# Redesigning a minibinder against a DUF1878 domain-containing protein

Our target was a DUF1878 domain-containing protein from Pontibacillus halophilus, and the binder was a minibinder of 93 residues.

Target sequence: MVADGEQKGKEVEQLDFYIRLLVSMEQFEQYPFTRMIIQNGLNEEEYQELLRLLERLNAELVNLKHDGMMDFTKLLIHFAGMLNVKLHPDEVMDALISQQMYVDLMKTFKHIKAQKLF

Starting binder, our first working design: MSRLSRLLSEEEEERERRERLEEFLERGEEILREAARAARSGDREAFRRAKEKEEEAFREIEASDDFDPRFVKQLRDFMLDLFDEAERKLERR

Every structure and every change in binding described here was computed by a model judging predicted interfaces; nothing was measured in a laboratory.

## F78W/L82E

We began with a double mutation, F78W/L82E, on helix 3 of the binder. This variant was predicted to weaken binding, so the working design stayed as it was. In that design, binder F78 lay against target L76, A80, P89, M93 and K113, while binder L82 touched target L76, K113 and F118. The model could not place either new side chain dependably, so we can't list replacement contacts. One likely factor is that glutamate brought a charge to a largely nonpolar spot. Still, the mutations came together, and the harm can't be assigned to either one.

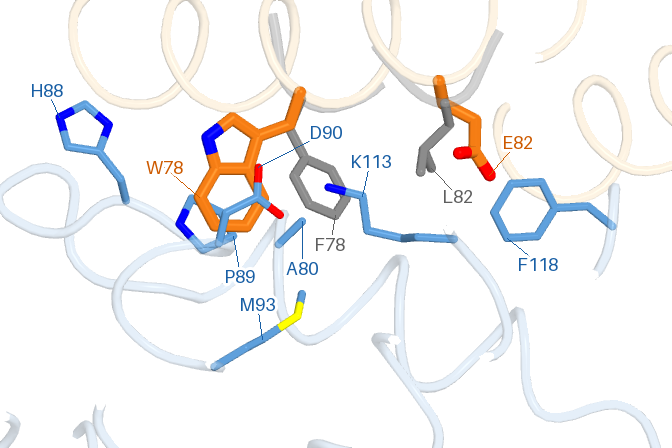
Close-up of F78W/L82E laid onto the earlier design's pose, with the old side chains in gray, the new ones in orange and target residues A80, H88, P89, D90, M93, K113 and F118 in blue. Only one of the repeated predictions is pictured each time, with dashes for its possible hydrogen bonds; the discussion ignores those that don't recur across predictions.

## M79N

Next came M79N, also on helix 3. Predicted affinity was lower, and methionine was kept. Binder M79 had a single target partner, I77, and the two made a simple nonpolar contact. Asparagine is shorter and polar, and the model gave it no reliable position against the target. The probable reason for the loss is that a polar amide is a poor substitute for a flexible, greasy side chain beside an isoleucine.

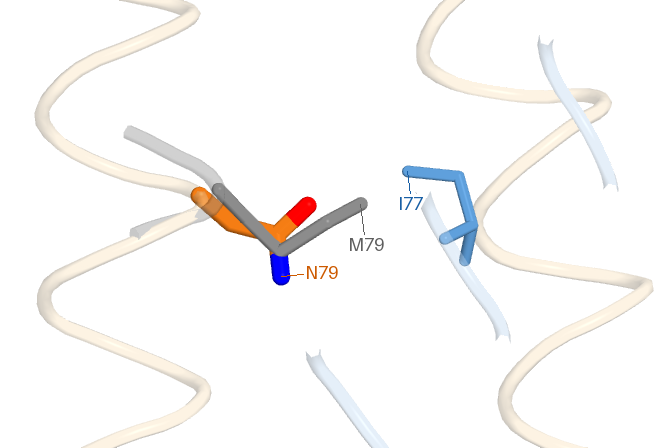
Close-up of M79N, with target residue I77 drawn.

## E29T/L32D

The third variant moved to helix 1 and carried E29T/L32D. It was predicted to weaken binding and was not carried forward. In the working design, binder E29 rested on target K74 and I77, and binder L32 lay against target F118, near the end of the target chain. Neither replacement settled into a dependable position. Aspartate would put a negative charge where leucine had met an aromatic ring, which plausibly hurt. But threonine is also smaller than glutamate, and this pair can't tell us how the damage was divided.

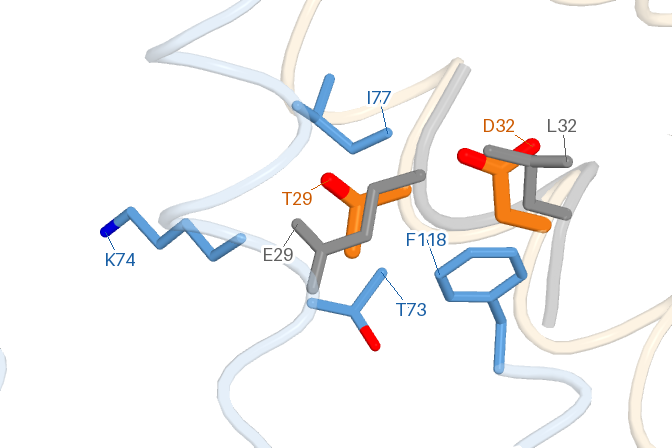
Close-up of E29T/L32D laid onto the earlier design's pose, with target residues T73, K74, I77 and F118 drawn.

## M79I

Then we were back at position 79 with M79I. Predicted affinity was about the same, so the working design did not change. The contact was unchanged too: isoleucine touched target I77, just as methionine had. Both side chains are nonpolar and of useful size, which probably explains why the swap made so little difference. Set beside the asparagine variant, this suggests that the position asks for a nonpolar side chain more than for methionine in particular.

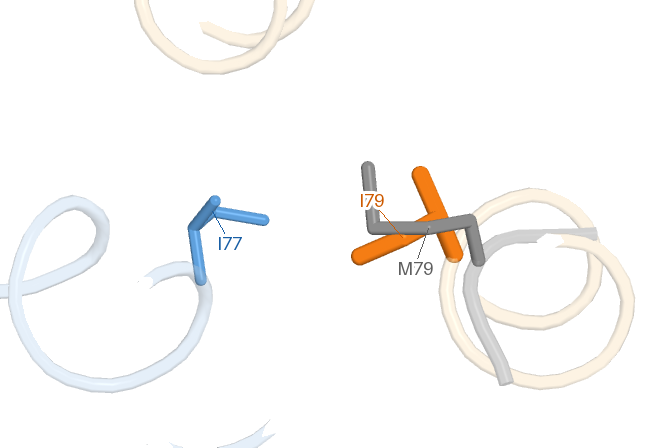
Close-up of M79I, with target residue I77 drawn.

## E29Q

E29Q changed a helix 1 residue on its own. Predicted affinity decreased, and glutamate remained in the working design. Binder E29 had been lying along target K74 and I77, whereas the model found no trustworthy placement for glutamine. This is a subtle mutation, since the two side chains are nearly the same size and differ mainly in charge. Losing a negative charge near the target's lysine may have mattered, but no salt bridge had been seen there, so the contacts leave the cause open.

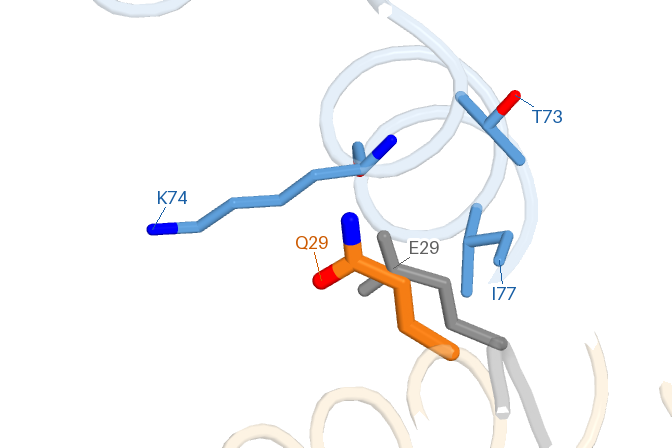
Close-up of E29Q, with target residues T73, K74 and I77 drawn.

## Q74R

With Q74R we returned to helix 3, at a position facing the target's loop around L83 to L87. This variant was predicted to strengthen binding, and it became the working design. Binder Q74 had made a hydrogen bond to the backbone of target L87 and touched target H88 and P89. Binder R74 made hydrogen bonds to the backbone of target A80, L83, N84 and L87, and lay against L83 and P89. Arginine is longer and has more hydrogen-bonding groups than glutamine, which likely let one side chain serve several backbone positions at once.

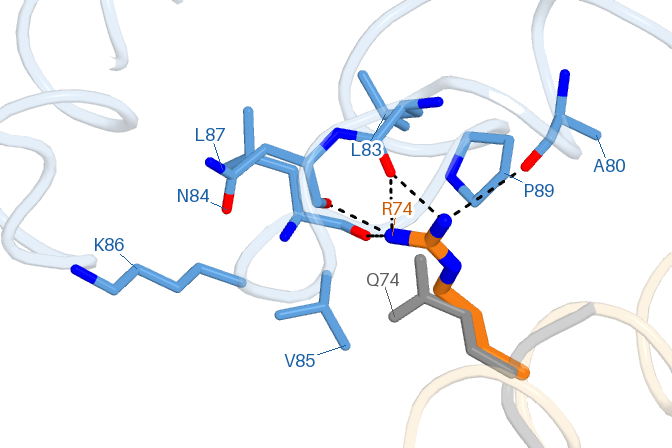
Close-up of Q74R, with target residues A80, L83, N84, V85, K86, L87 and P89 drawn.

## E29Y

Position 29 came up again, this time as E29Y on top of R74. Predicted affinity increased, and tyrosine was carried forward. Where glutamate had touched target K74 and I77, tyrosine touched T73, K74 and I77. Nearby, binder E26 gained a salt bridge with target K74, and farther along, binder E85 came to rest on target Q115. The larger aromatic side chain probably covered more of this patch. A negative charge at position 29 was evidently not essential, although the changes elsewhere may have contributed.

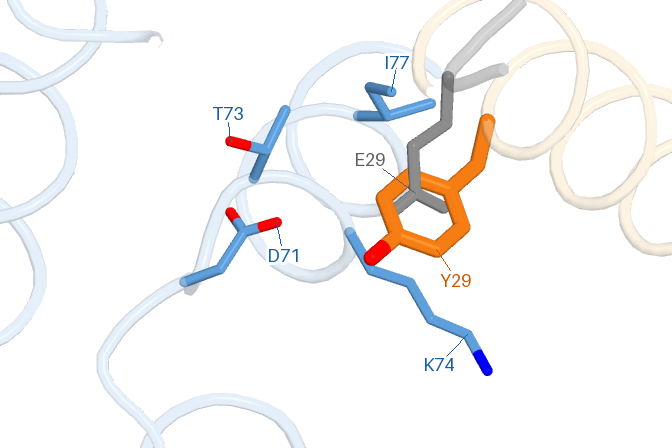
Close-up of E29Y, with target residues D71, T73, K74 and I77 drawn.

## R88G

R88G removed an entire long side chain near the end of helix 3. Predicted affinity was essentially unchanged, and the working design kept its arginine. Binder R88 had no steady contact with the target, and neither did the glycine that replaced it. That is the simplest explanation for the flat result: a side chain that was not engaged with the target had little to lose. Glycine can loosen a helix, but no penalty for that showed up in the prediction.

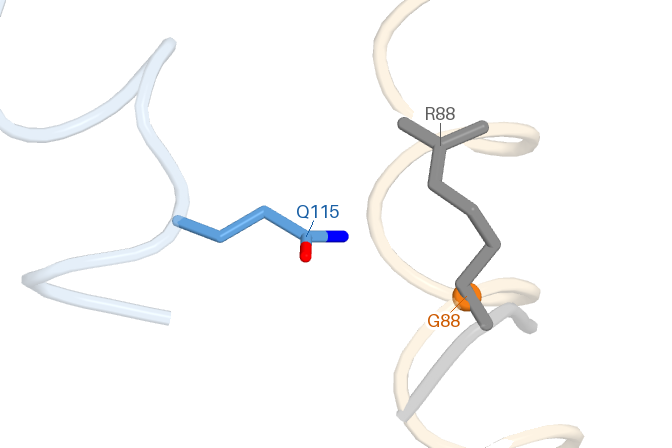
Close-up of R88G, with target residue Q115 drawn.

## L82V

L82V was a small trim on helix 3, from one nonpolar side chain to a slightly shorter one. Yet it was predicted to weaken binding by a large margin, and leucine stayed. In the working design, binder L82 made only light contact with target L76, I77 and F118, and the model could not place valine with confidence. Valine's smaller size may have left this spot poorly filled. Even so, such light contacts don't fully account for so large a drop.

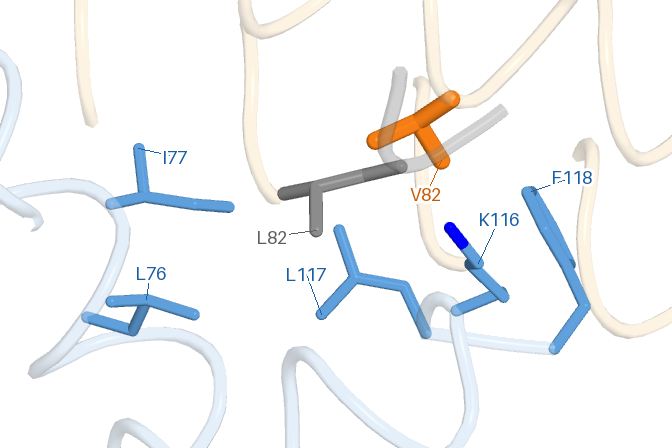
Close-up of L82V, with target residues L76, I77, K116, L117 and F118 drawn.

## F71Y

F71Y added one hydroxyl group to an aromatic ring at the start of the helix 3 contact surface. Predicted affinity was higher, and this variant became the working design. Binder F71 had rested on target G81; binder Y71 rested on target V85 instead. Tyrosine keeps the ring while adding a polar group, which may suit a site bordering a loop with exposed backbone. The model listed no new hydrogen bond here, however, so one contact exchanged for another does not really explain the gain.

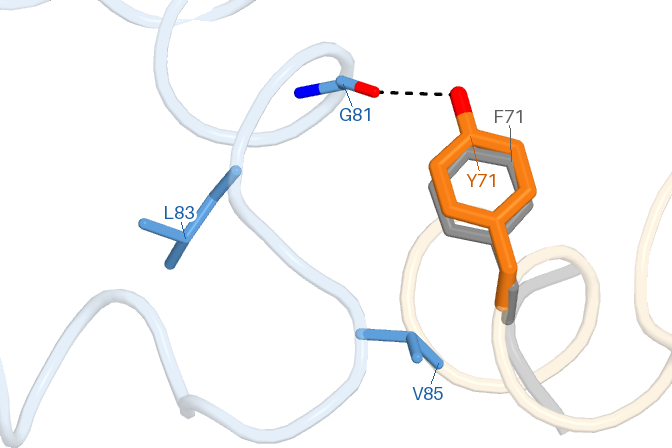
Close-up of F71Y, with target residues G81, L83 and V85 drawn.

## Y29E

Y29E put the original glutamate back at position 29, now alongside R74 and Y71. Predicted affinity decreased, and tyrosine was retained. Binder Y29 had been making a hydrogen bond to target D71 and touching T73, K74 and I77; glutamate kept only K74 and I77. The salt bridge between binder E26 and target K74 also disappeared. There were gains, including a salt bridge from binder R33 to target D71 and new contacts from binder A86 to F118 and binder K89 to K116. They did not make up the difference. Tyrosine's broader reach, with its polar hydroxyl, is the likely advantage.

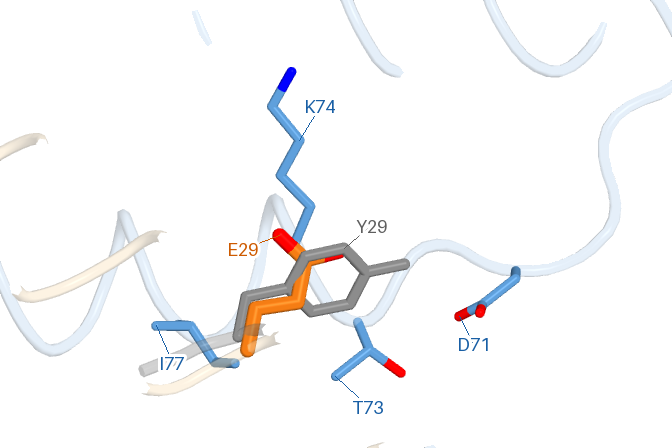
Close-up of Y29E, with target residues D71, T73, K74 and I77 drawn.

## L25F

L25F enlarged a nonpolar side chain in the middle of the helix 1 surface. It was predicted to weaken binding, so the working design kept leucine. Here the contact list is little help: phenylalanine touched target I77, H78, G81 and M82, exactly the residues leucine had touched, and binder Y29 even gained a contact with target D71. The extra bulk of the ring may have fitted less comfortably, but that is an inference from size alone.

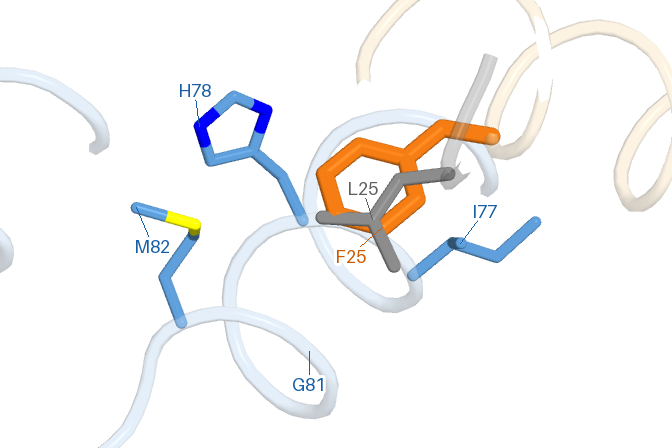
Close-up of L25F, with target residues I77, H78, G81 and M82 drawn.

## L25W

L25W went larger still at the same position. This time predicted affinity was much lower, and leucine stayed once more. Tryptophan also kept all four neighbors, target I77, H78, G81 and M82, while binder A86 picked up a contact with target F118. The list of partners therefore looked no poorer. Phenylalanine cost something and the bulkier tryptophan cost more, which fits the idea that space is limited here. It is a useful reminder that keeping the same contacts does not guarantee an equally good interface.

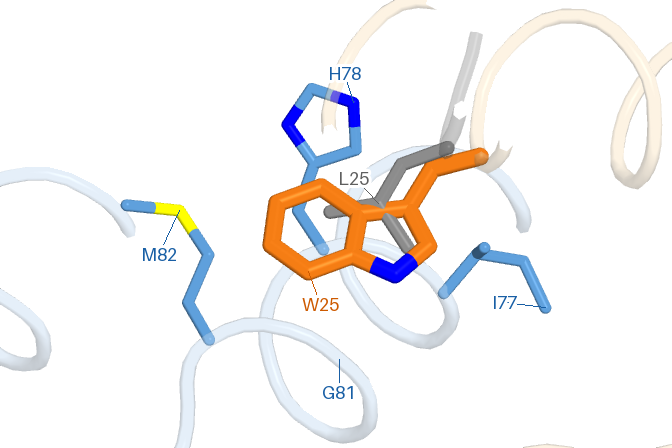
Close-up of L25W, with target residues I77, H78, G81 and M82 drawn.

## L82H

L82H brought a polar ring to a helix 3 position we had already seen. Predicted affinity fell by a large margin, and the leucine was not replaced. In the working design, binder L82 lay against target F118. Histidine was given no dependable position, so its contacts can't be described. Histidine is more polar than leucine and differently shaped, and it probably made a poorer nonpolar partner for the target's phenylalanine.

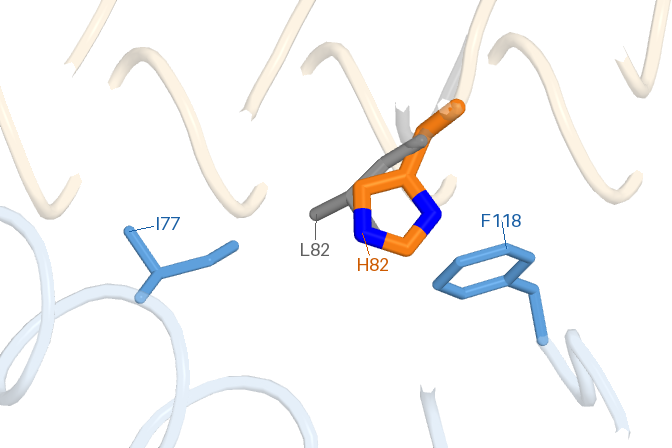
Close-up of L82H laid onto the earlier design's pose, with target residues I77 and F118 drawn.

## L75M/E85K

The next variant paired L75M/E85K, both on helix 3. Predicted affinity was higher, and both mutations entered the working design. Binder M75 kept leucine's contacts with target A80 and G81. Binder E85 had rested on target K116, but K85 only grazed target K113. Elsewhere, binder K89 gained a hydrogen bond to the backbone of target F118, while binder Y71 lost its contact with V85. A lysine near another lysine offers no charge attraction, so the contacts don't clearly explain the improvement. Nor can we say which mutation produced it.

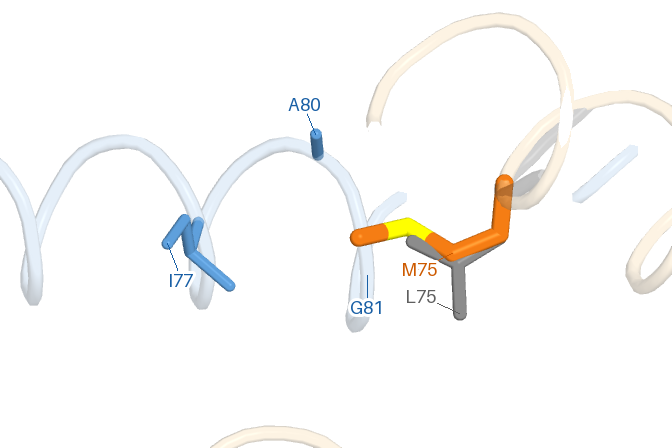
Close-up of L75M, with target residues I77, A80 and G81 drawn.

## R74Q

R74Q restored the original glutamine at position 74. Predicted affinity was far lower, and arginine was kept. Binder R74 had been making hydrogen bonds to the backbone of target A80, L83, N84 and L87, along with contacts to L83 and P89. Glutamine had only faint contact with target V85 and L87. Binder L82 also lost its contact with target F118. The shorter side chain probably could not replace arginine's set of hydrogen bonds, in line with what the opposite mutation had shown.

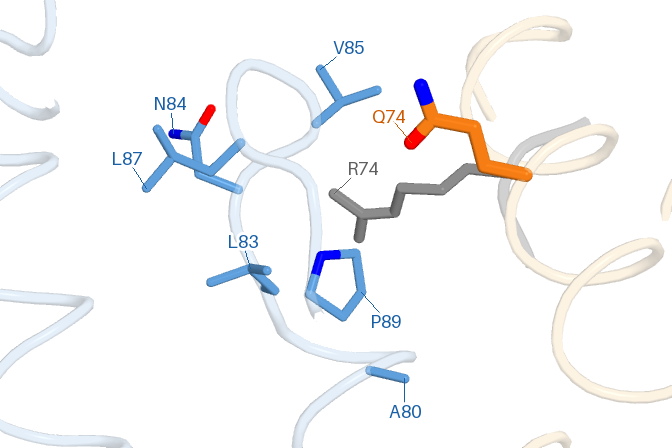
Close-up of R74Q, with target residues A80, L83, N84, V85, L87 and P89 drawn.

## E26D

E26D shortened an acidic side chain on helix 1 without changing its charge. This variant was predicted to strengthen binding, and it became the working design. Binder E26 had touched target K74 and H78, with a salt bridge to K74 and a hydrogen bond to H78. Aspartate kept only the hydrogen bond to H78. Around it, binder E22 gained contacts with target H78 and M82, and binder Y29 gained one with F118. Against that, binder L82 lost its contact with F118, and K89 lost its hydrogen bond to that residue's backbone. The shorter acid may have let its neighbors sit closer, but with gains and losses so mixed, that remains tentative.

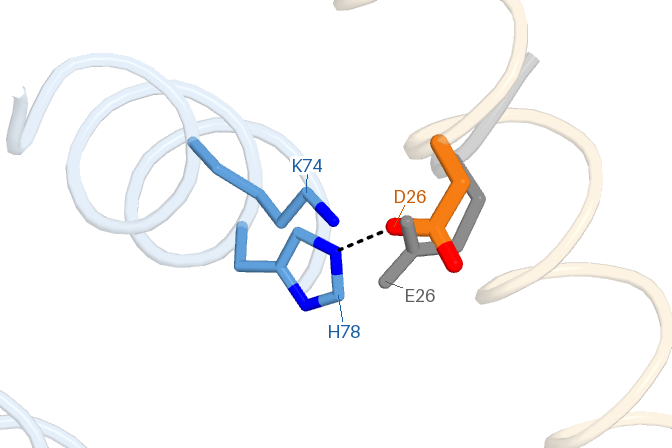
Close-up of E26D, with target residues K74 and H78 drawn.

## A86V

A86V added a little nonpolar bulk near the end of helix 3. Predicted affinity was about the same, so alanine stayed in the working design. Binder A86 had only brushed target L117, while valine made a fuller contact with it. Binder D26 also gained a salt bridge with target K74. Neither addition shifted the overall prediction, and the contacts don't say why. Perhaps this stretch of the interface contributes little.

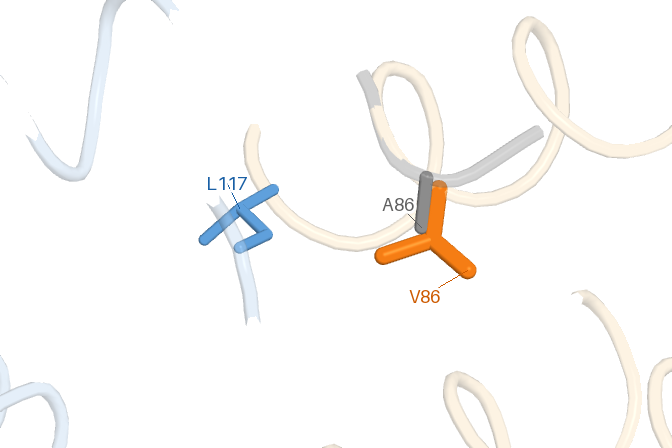
Close-up of A86V, with target residue L117 drawn.

## The design we ended with

The best design overall was the E26D variant, which carried E26D/E29Y/F71Y/Q74R/L75M/E85K relative to the start. Its predicted affinity was much higher than that of the starting design. Whether it binds in reality is unknown.

Final binder sequence: MSRLSRLLSEEEEERERRERLEEFLDRGYEILREAARAARSGDREAFRRAKEKEEEAFREIEASDDFDPRYVKRMRDFMLDLFDKAERKLERR

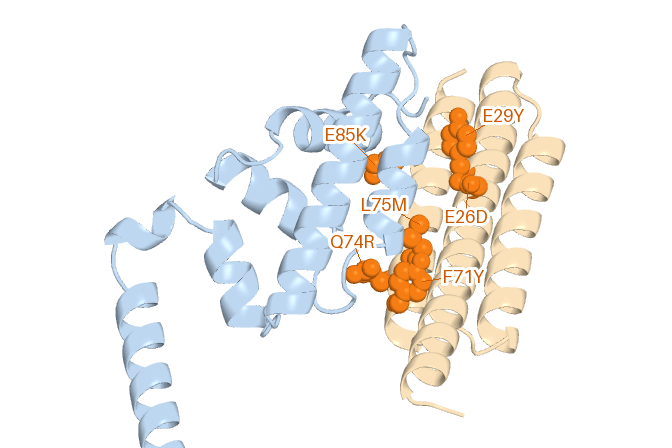
The whole final complex, with the target in pale blue, the binder in pale orange and the side chains that differ from the start shown as orange spheres.

## What this target wants from a binder

The predictions favor a binder that lays two helices across the target's K74 to M82 helix, with helix 3 also reaching the loop at L83 to L87 and both helices meeting the chain's end near L117 and F118.

The clearest lesson is at position 74. A long side chain rich in hydrogen-bonding groups was favored there, because arginine could serve several exposed backbone positions on the target. Installing it helped, and removing it hurt badly.

Position 29 favored tyrosine, beside target D71, T73, K74 and I77. Glutamate was worse in both directions of testing, and glutamine was worse than glutamate. At position 71, tyrosine was favored over phenylalanine, and at position 26, aspartate over glutamate, though the contacts explain those two preferences less well.

The nonpolar positions had stricter limits. Position 82 favored leucine: valine and histidine were both heavily penalized, and glutamate failed as part of a pair. Position 25 also favored leucine, with larger aromatic rings increasingly costly. Position 79 accepted methionine or isoleucine but not asparagine. Positions 78 and 32 meet nonpolar parts of the target as well, but they were changed only in pairs, so their own requirements remain unsettled. The same caution applies to the helpful pair at positions 75 and 85.

What the predictions advise against is polar side chains at 79 and 82, extra bulk at 25, and a short replacement for arginine at 74. Positions 86 and 88 appeared more forgiving, at least for the single mutation tried at each. And a contact list is only a guide: at position 25, the same partners were kept while predicted affinity fell.